A protein surface rich in charge poses a chemical problem: each polar group that a binder covers loses water and needs a suitable partner in its place. The site considered here, on a YdeI/OmpD-associated family protein from Actinomycetota, mixes arginines, lysines and aspartates with tyrosines and small polar residues. The binder is a nanobody.

Target sequence: MAGDLPTLTLADAADWDAWLAANPESPGAWLVIAKKSSTMRTPSYAETVEVALCHGWIDSQARRHDDDSYRQRYTPRRRRSPWSQTNRATAERLIAEARMRPAGLAQVEAAKADGRWEQP

Starting nanobody: QVQLVESGGGMVQPGGSLRLSCAASGFTLSNYEMSWVRRAPGKGPEWVSDINYRDGATNYADSVKGRFTISRDNAKNTLYLQMNSLKPEDTALYYCVKEEKIDNDLIESWGQGTQVTVSS

Predicted starting complex, target first:
């Protein structure tokens, strides 16, 4: 199924946010991300991570796409997925900024409820 | 120096099992996306499996799903691939691959590979 995920070429982080909102049941997607030397307009990797977190999604492997870009895989977080200290800090900031979506909040609440939020 | 040293390959009959190891040095394996990629005779590289360093989620190519298991031992700084129910089609040179994103660029480090041969 990894080869069946759609590959998305999006212009910016707002397009990624809209896609995630429109596709809550999707098992995943590959995002095309422009390399530093490229003039392609895509979201930056850092932007895609932040937006994904708002929707309860997480990044994983990247793969080569072409000379100007690579593909970054994103999937929904699994029920028991661990939370790194960095992701917990980012989620807390996003909550304070009122940017977290319901799906992202549900993932945070589940992690708090089962003790994953307190792990080192 | 980043080093990835694969081992555990060999010759095995169809239906057999092998466990590949990838000893990592020069970096902390659990901080990076790690994958197994194979190259069969006369073919280009084929992604086999990966493990997400953030949440431990695993993904597999359809051709190996249910038969192969990726894992890691963070204390030993080692990545594993357990291969069960091996088929002649699994004959390949198997590589451990580390990836990172630096300033929106994808950087890959590859080991030397370990040969798996499944006799017909």
């Amino acid at each position: 199924m990894a080869g069946d995920l759609p590959t998305l070429t999006l212009a910016d982080a707002a397009d990624w946010d809209a896609w995630l909102a429109a596709n809550p049941e999707s098992p995943g997607a590959w995002l095309v991300i422009a390399k530093k030397s490229s003039t392609m307009r895509t979201p930056s990797y850092a932007e895609t991570v932040e937006v994904a977190l708002c929707h309860g999604w997480i990044d994983s492997q990247a793969r080569r796409h072409d000379d100007d870009s690579y593909r970054q895989r994103y999937t929904p977080r699994r029920r028991r997925s661990p939370w790194s200290q960095t992701n917990r800090a980012t989620a807390e900031r996003l909550i304070a900024e009122a940017r977290m979506r319901p799906a992202g909040l549900a993932q945070v609440e589940a992690a708090k409820a089962d003790g994953r939020w307190e792990q080192p | 120096q980043v080093q990835l040293v694969e081992s555990g390959g060999g010759m095995v009959q169809p239906g057999g099992s092998l466990r590949l190891s990838c000893a990592a040095s020069g970096f902390t394996l659990s901080n990076y996306e790690m994958s197994w990629v194979r190259r069969a005779p006369g073919k280009g590289p084929e992604w086999v499996s990966d493990i997400n360093y953030r949440d431990g989620a695993t993904n597999y190519a359809d051709s190996v799903k249910g038969r192969f298991t990726i894992s890691r031992d963070n204390a030993k700084n080692t990545l594993y691939l357990q291969m069960n129910s091996l088929k002649p089609e699994d004959t390949a040179l198997y590589y451990c691959v580390k990836e990172e994103k630096i300033d929106n660029d994808l950087i890959e480090s590859w080991g030397q590979g370990t040969q798996v041969t499944v006799s017909s």

Residues are numbered sequentially along each chain, not by an antibody scheme. All structures are predicted, and every change in binding is computed from them rather than measured. Each round makes one mutation in the reference, the best design so far, which at first is the starting nanobody.

## Round 1: R54H

In the binder's CDR2 loop, R54 lies against target I58 and forms a salt bridge with target D59. With histidine here, computed binding goes up sharply, and R54H joins the reference. H54 keeps the I58 contact without the bridge, while binder N52 gains a hydrogen bond to target R73. The compact ring may let the loop settle better.

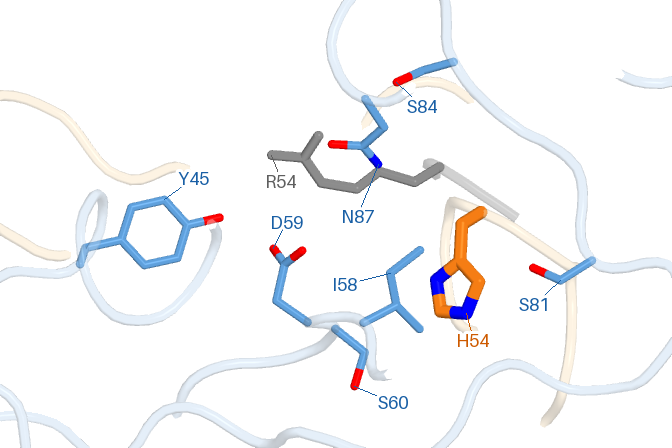
R54H near target I58 and D59, with the old side chain gray, the new one orange and target residues blue. In every panel, a dashed line is a polar contact in that particular model; only those that persist from model to model count as bonds in the text.

## Round 2: N59D

Binder N59, in CDR2, touches target A2 and becomes aspartate. Computed binding goes down. The aspartate pairs with target R73 and binder H54 bonds to target S81, but binder N52 leaves target S60. A second acid may compete with binder D50, which already engages R73.

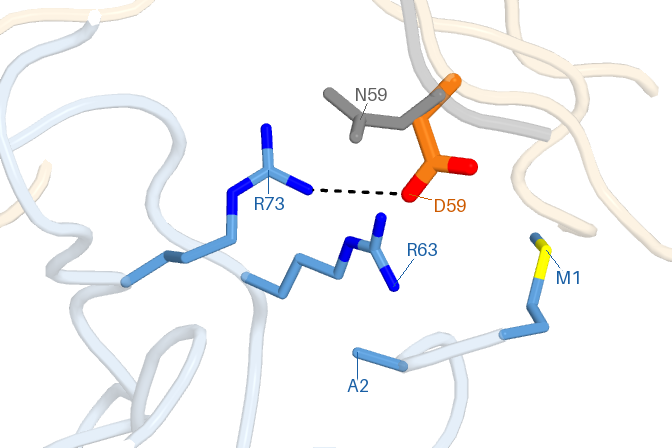
N59D beside target A2, R63 and R73.

## Round 3: N104V

In CDR3, N104 hydrogen-bonds to the backbone of target A34 and Y45 and rests on target S44. Valine sends computed binding far down. No reliable bound arrangement emerges, plausibly because a branched hydrocarbon cannot replace the amide's hydrogen bonds.

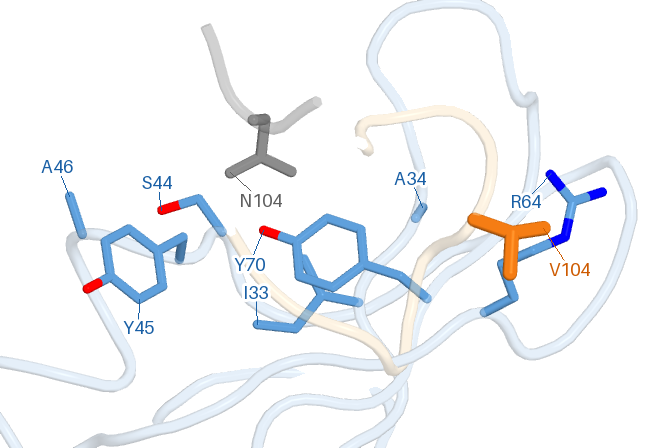
N104V overlaid on the reference pose, near target A34, S44 and Y45.

## Round 4: E33N

E33, in CDR1, contacts target S60 and Q61. Changing it to asparagine leaves computed binding about level, so the reference keeps glutamate. N33 still touches Q61 and bonds to the S60 backbone. Binder N104 gains a backbone hydrogen bond to target Y70, but binder N52 loses its bond to target R73, and the changes may cancel.

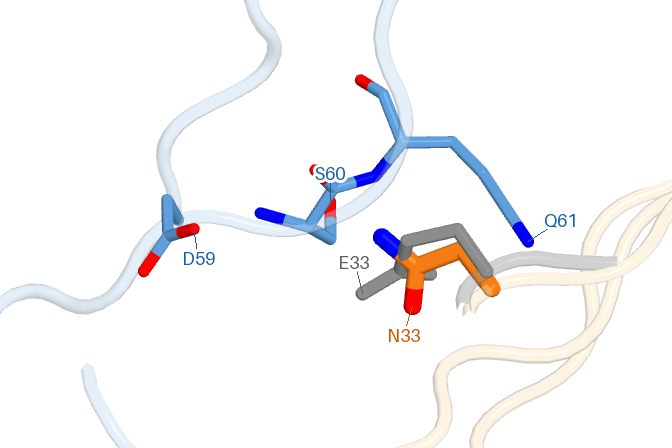
E33N with target D59, S60 and Q61.

## Round 5: Y53A

Y53, in CDR2, has no lasting contact with the target and is trimmed to alanine. Computed binding goes up, and Y53A is carried forward. Alanine has no steady partner either, so the contacts do not explain the gain.

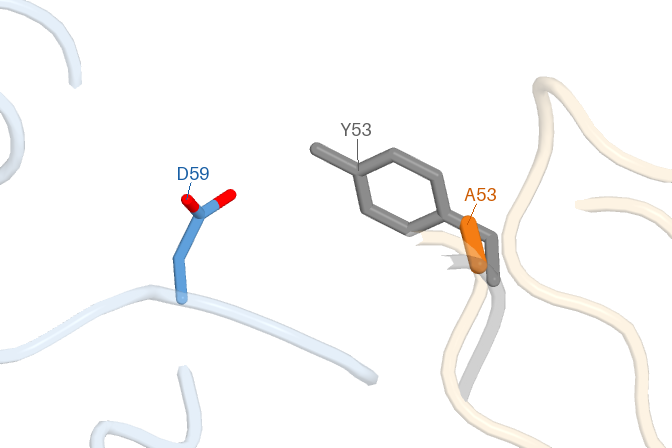
Y53A near target D59.

## Round 6: D55S

The CDR2 residue D55 forms a salt bridge with target R78 and touches target S81. When serine replaces it, computed binding goes down steeply. S55 meets target P82 instead, and binder N52 and H54 lose their packing against target S60 and I58. The bridge probably helps position the whole loop.

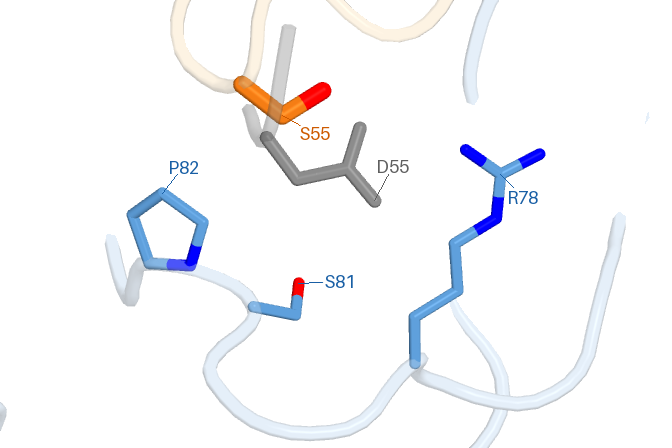
D55S with target R78, S81 and P82.

## Round 7: N59R

Binder N59, which now only grazes target R73, becomes arginine. Computed binding goes down by a wide margin. R59 presses against R73 and approaches target R63, while binder D50 and N52 lose their bonds to R73. Repulsion and these losses likely outweigh new hydrogen bonds from CDR2 to target D59 and S84.

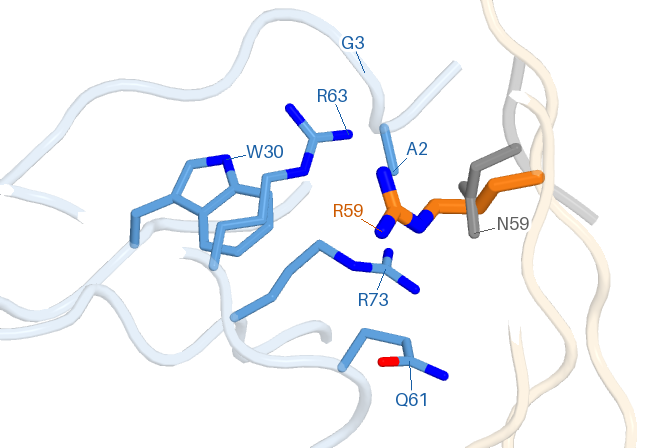
N59R among target Q61, R63 and R73.

## Round 8: A57D

A57, in CDR2, sits against target R78. Aspartate in its place drives computed binding far down. D57 does form a salt bridge with R78, but binder L106 loses contact with target R63. One possible cost is crowding a second acid near binder D55, already R78's partner.

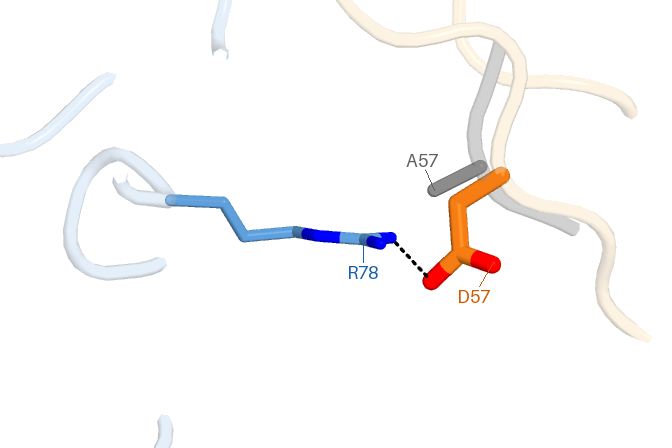
A57D beside target R78.

## Round 9: E108D

E108, in CDR3, makes a salt bridge with target R64. On shortening it to aspartate, computed binding goes down. The bridge survives and binder N104 adds a backbone bond to target Y70, so the contacts offer no clear cause. Glutamate may reach R64 with better geometry.

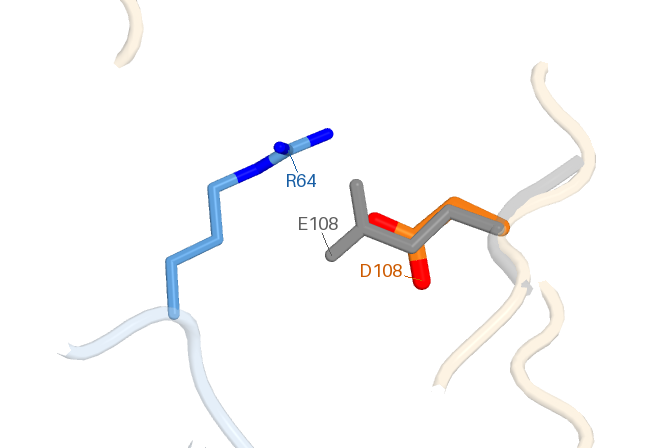
E108D beside target R64.

## Round 10: K101N

K101, in CDR3, lies against target Y45 and Y70 and hydrogen-bonds to the backbone of target S60. With asparagine, computed binding goes down heavily. The complex can no longer be placed with confidence. A short polar group probably cannot cover the tyrosines as lysine's hydrocarbon stem does.

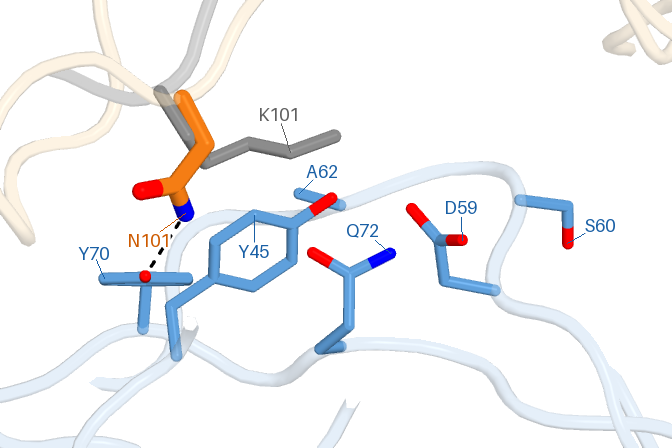
K101N with target Y45, S60 and Y70.

## Round 11: K101I

The same lysine, with its tyrosine contacts and backbone bond, now becomes isoleucine. Computed binding goes up, and K101I enters the reference. I101 gives up the bond but stays against target Y45 and Y70. Binder D103 adds packing against target K36, and binder N104 a backbone bond to Y70. This position appears to value nonpolar surface over charge.

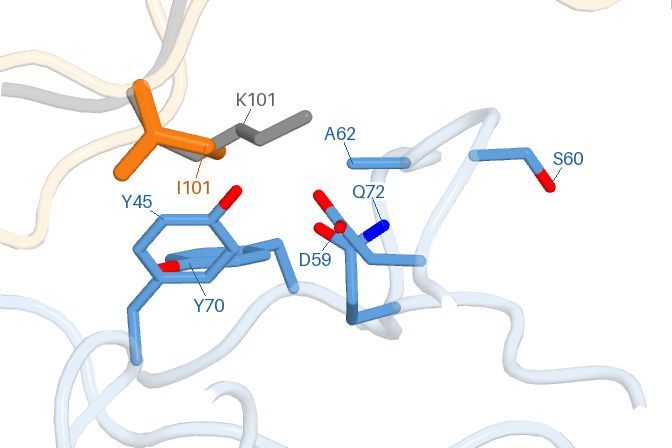
K101I with target Y45, A62 and Y70.

## Round 12: D55F

Phenylalanine replaces binder D55, the partner of target R78 and S81. Computed binding goes far down. The ring touches target P82, but binder N52 loses target S60 and R73, and binder H54 loses target I58. Bulk seems no substitute for the charge pair.

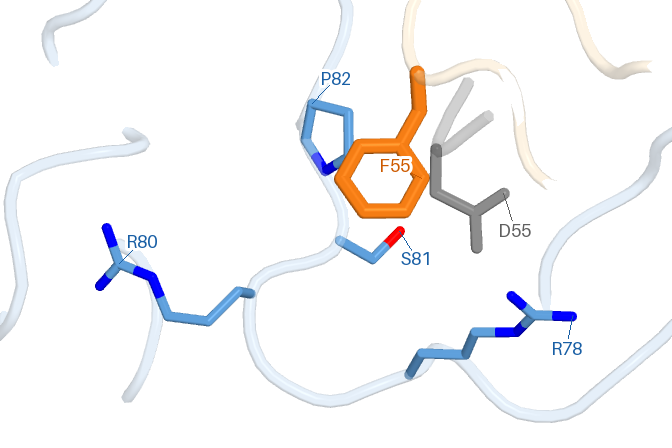
D55F near target R78, S81 and P82.

## Round 13: L106V

L106, in CDR3, nestles against target A62, R63 and Y70. Swapping it for valine takes computed binding sharply down. The prediction yields no dependable pose. Valine is also nonpolar, but it is shorter and branches earlier, so it may fail to fill this space.

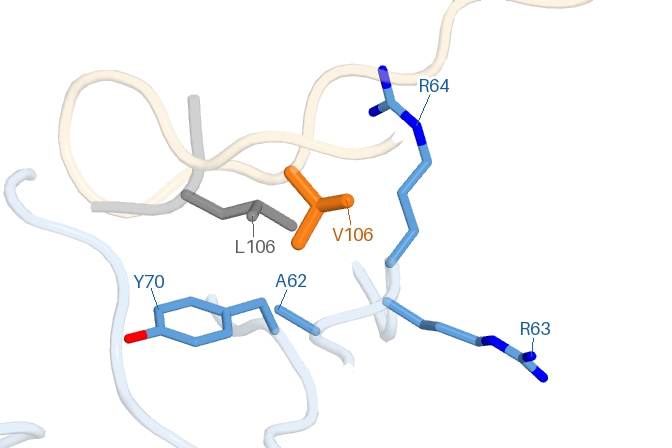
L106V among target A62, R63 and Y70.

## Round 14: M34L

M34, in CDR1, makes only glancing contact with target Q61. With leucine, computed binding is essentially unchanged, and methionine stays. L34 makes a backbone hydrogen bond to Q61. Such a bond needs no particular side chain, which may explain the tolerance.

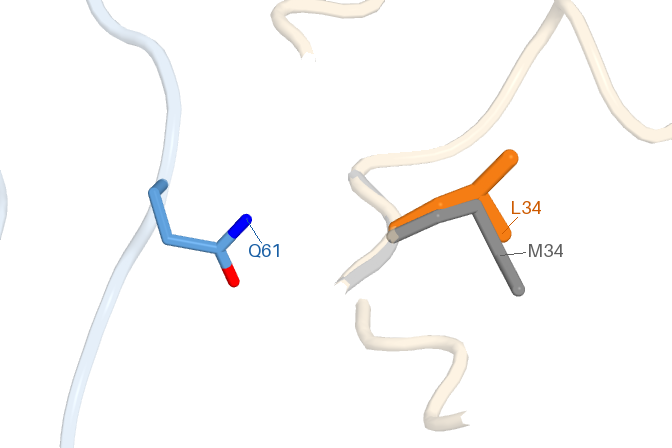
M34L beside target Q61.

## Round 15: H54R

Binder H54, resting on target I58, returns to arginine. Computed binding goes down. This time R54 touches target P82, with neither the I58 contact nor its original bridge to target D59, and binder N52 loses target S60. As in round 1, histidine seems to fit the loop better.

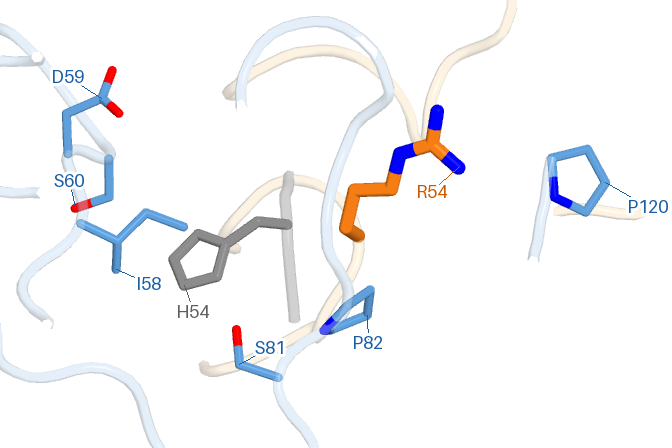
H54R near target I58, D59 and P82.

## Round 16: D55E

Binder D55, still paired with target R78 and touching target S81, is lengthened to glutamate. Computed binding goes down. E55 hydrogen-bonds to S81 and touches target P82 but misses R78, and binder N52 and H54 lose their packing against target S60 and I58. Keeping the charge may soften the loss relative to serine or phenylalanine, but length apparently matters too.

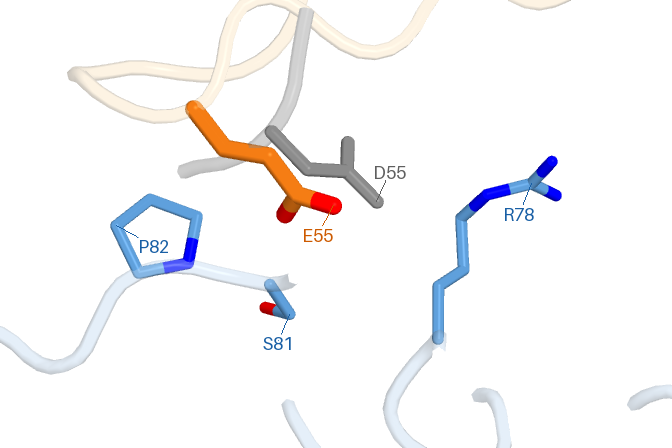
D55E with target R78, S81 and P82.

## What the target asks of a binder

The best design overall is the reference from round 11, carrying Y53A, R54H and K101I. Its computed binding is far above that of the starting nanobody, and its interface is predicted with confidence.

Final nanobody: QVQLVESGGGMVQPGGSLRLSCAASGFTLSNYEMSWVRRAPGKGPEWVSDINAHDGATNYADSVKGRFTISRDNAKNTLYLQMNSLKPEDTALYYCVKEEIIDNDLIESWGQGTQVTVSS

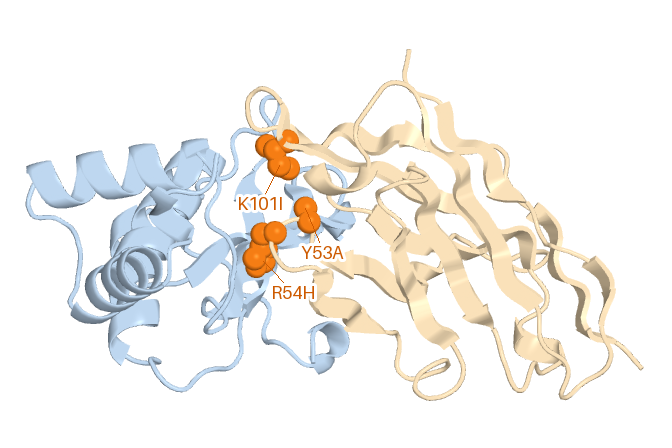
The final complex, with the target pale blue, the binder pale orange and the mutated side chains as orange spheres.

In CDR3, the predictions favor nonpolar side chains of sufficient reach: isoleucine at 101 against target Y45 and Y70, and leucine at 106 against target A62, R63 and Y70. Around them, they favor asparagine at 104 to bond with the target backbone and glutamate at 108 to meet target R64.

In CDR2, they favor histidine at 54 against target I58, aspartate specifically at 55 for target R78, and alanine over tyrosine at 53. Binder D50 pairs with target R63 and R73, and binder D103 with target K36, though neither position is varied here.

The predictions argue against shortening 106 or 108, removing the amide at 104, or placing a short polar residue at 101. They also disfavor either charge at binder position 59 and an acid at 57. On this arginine-rich surface, modelled binding benefits from precisely placed acids, while an extra salt bridge to an arginine that already has a partner can come at a net cost.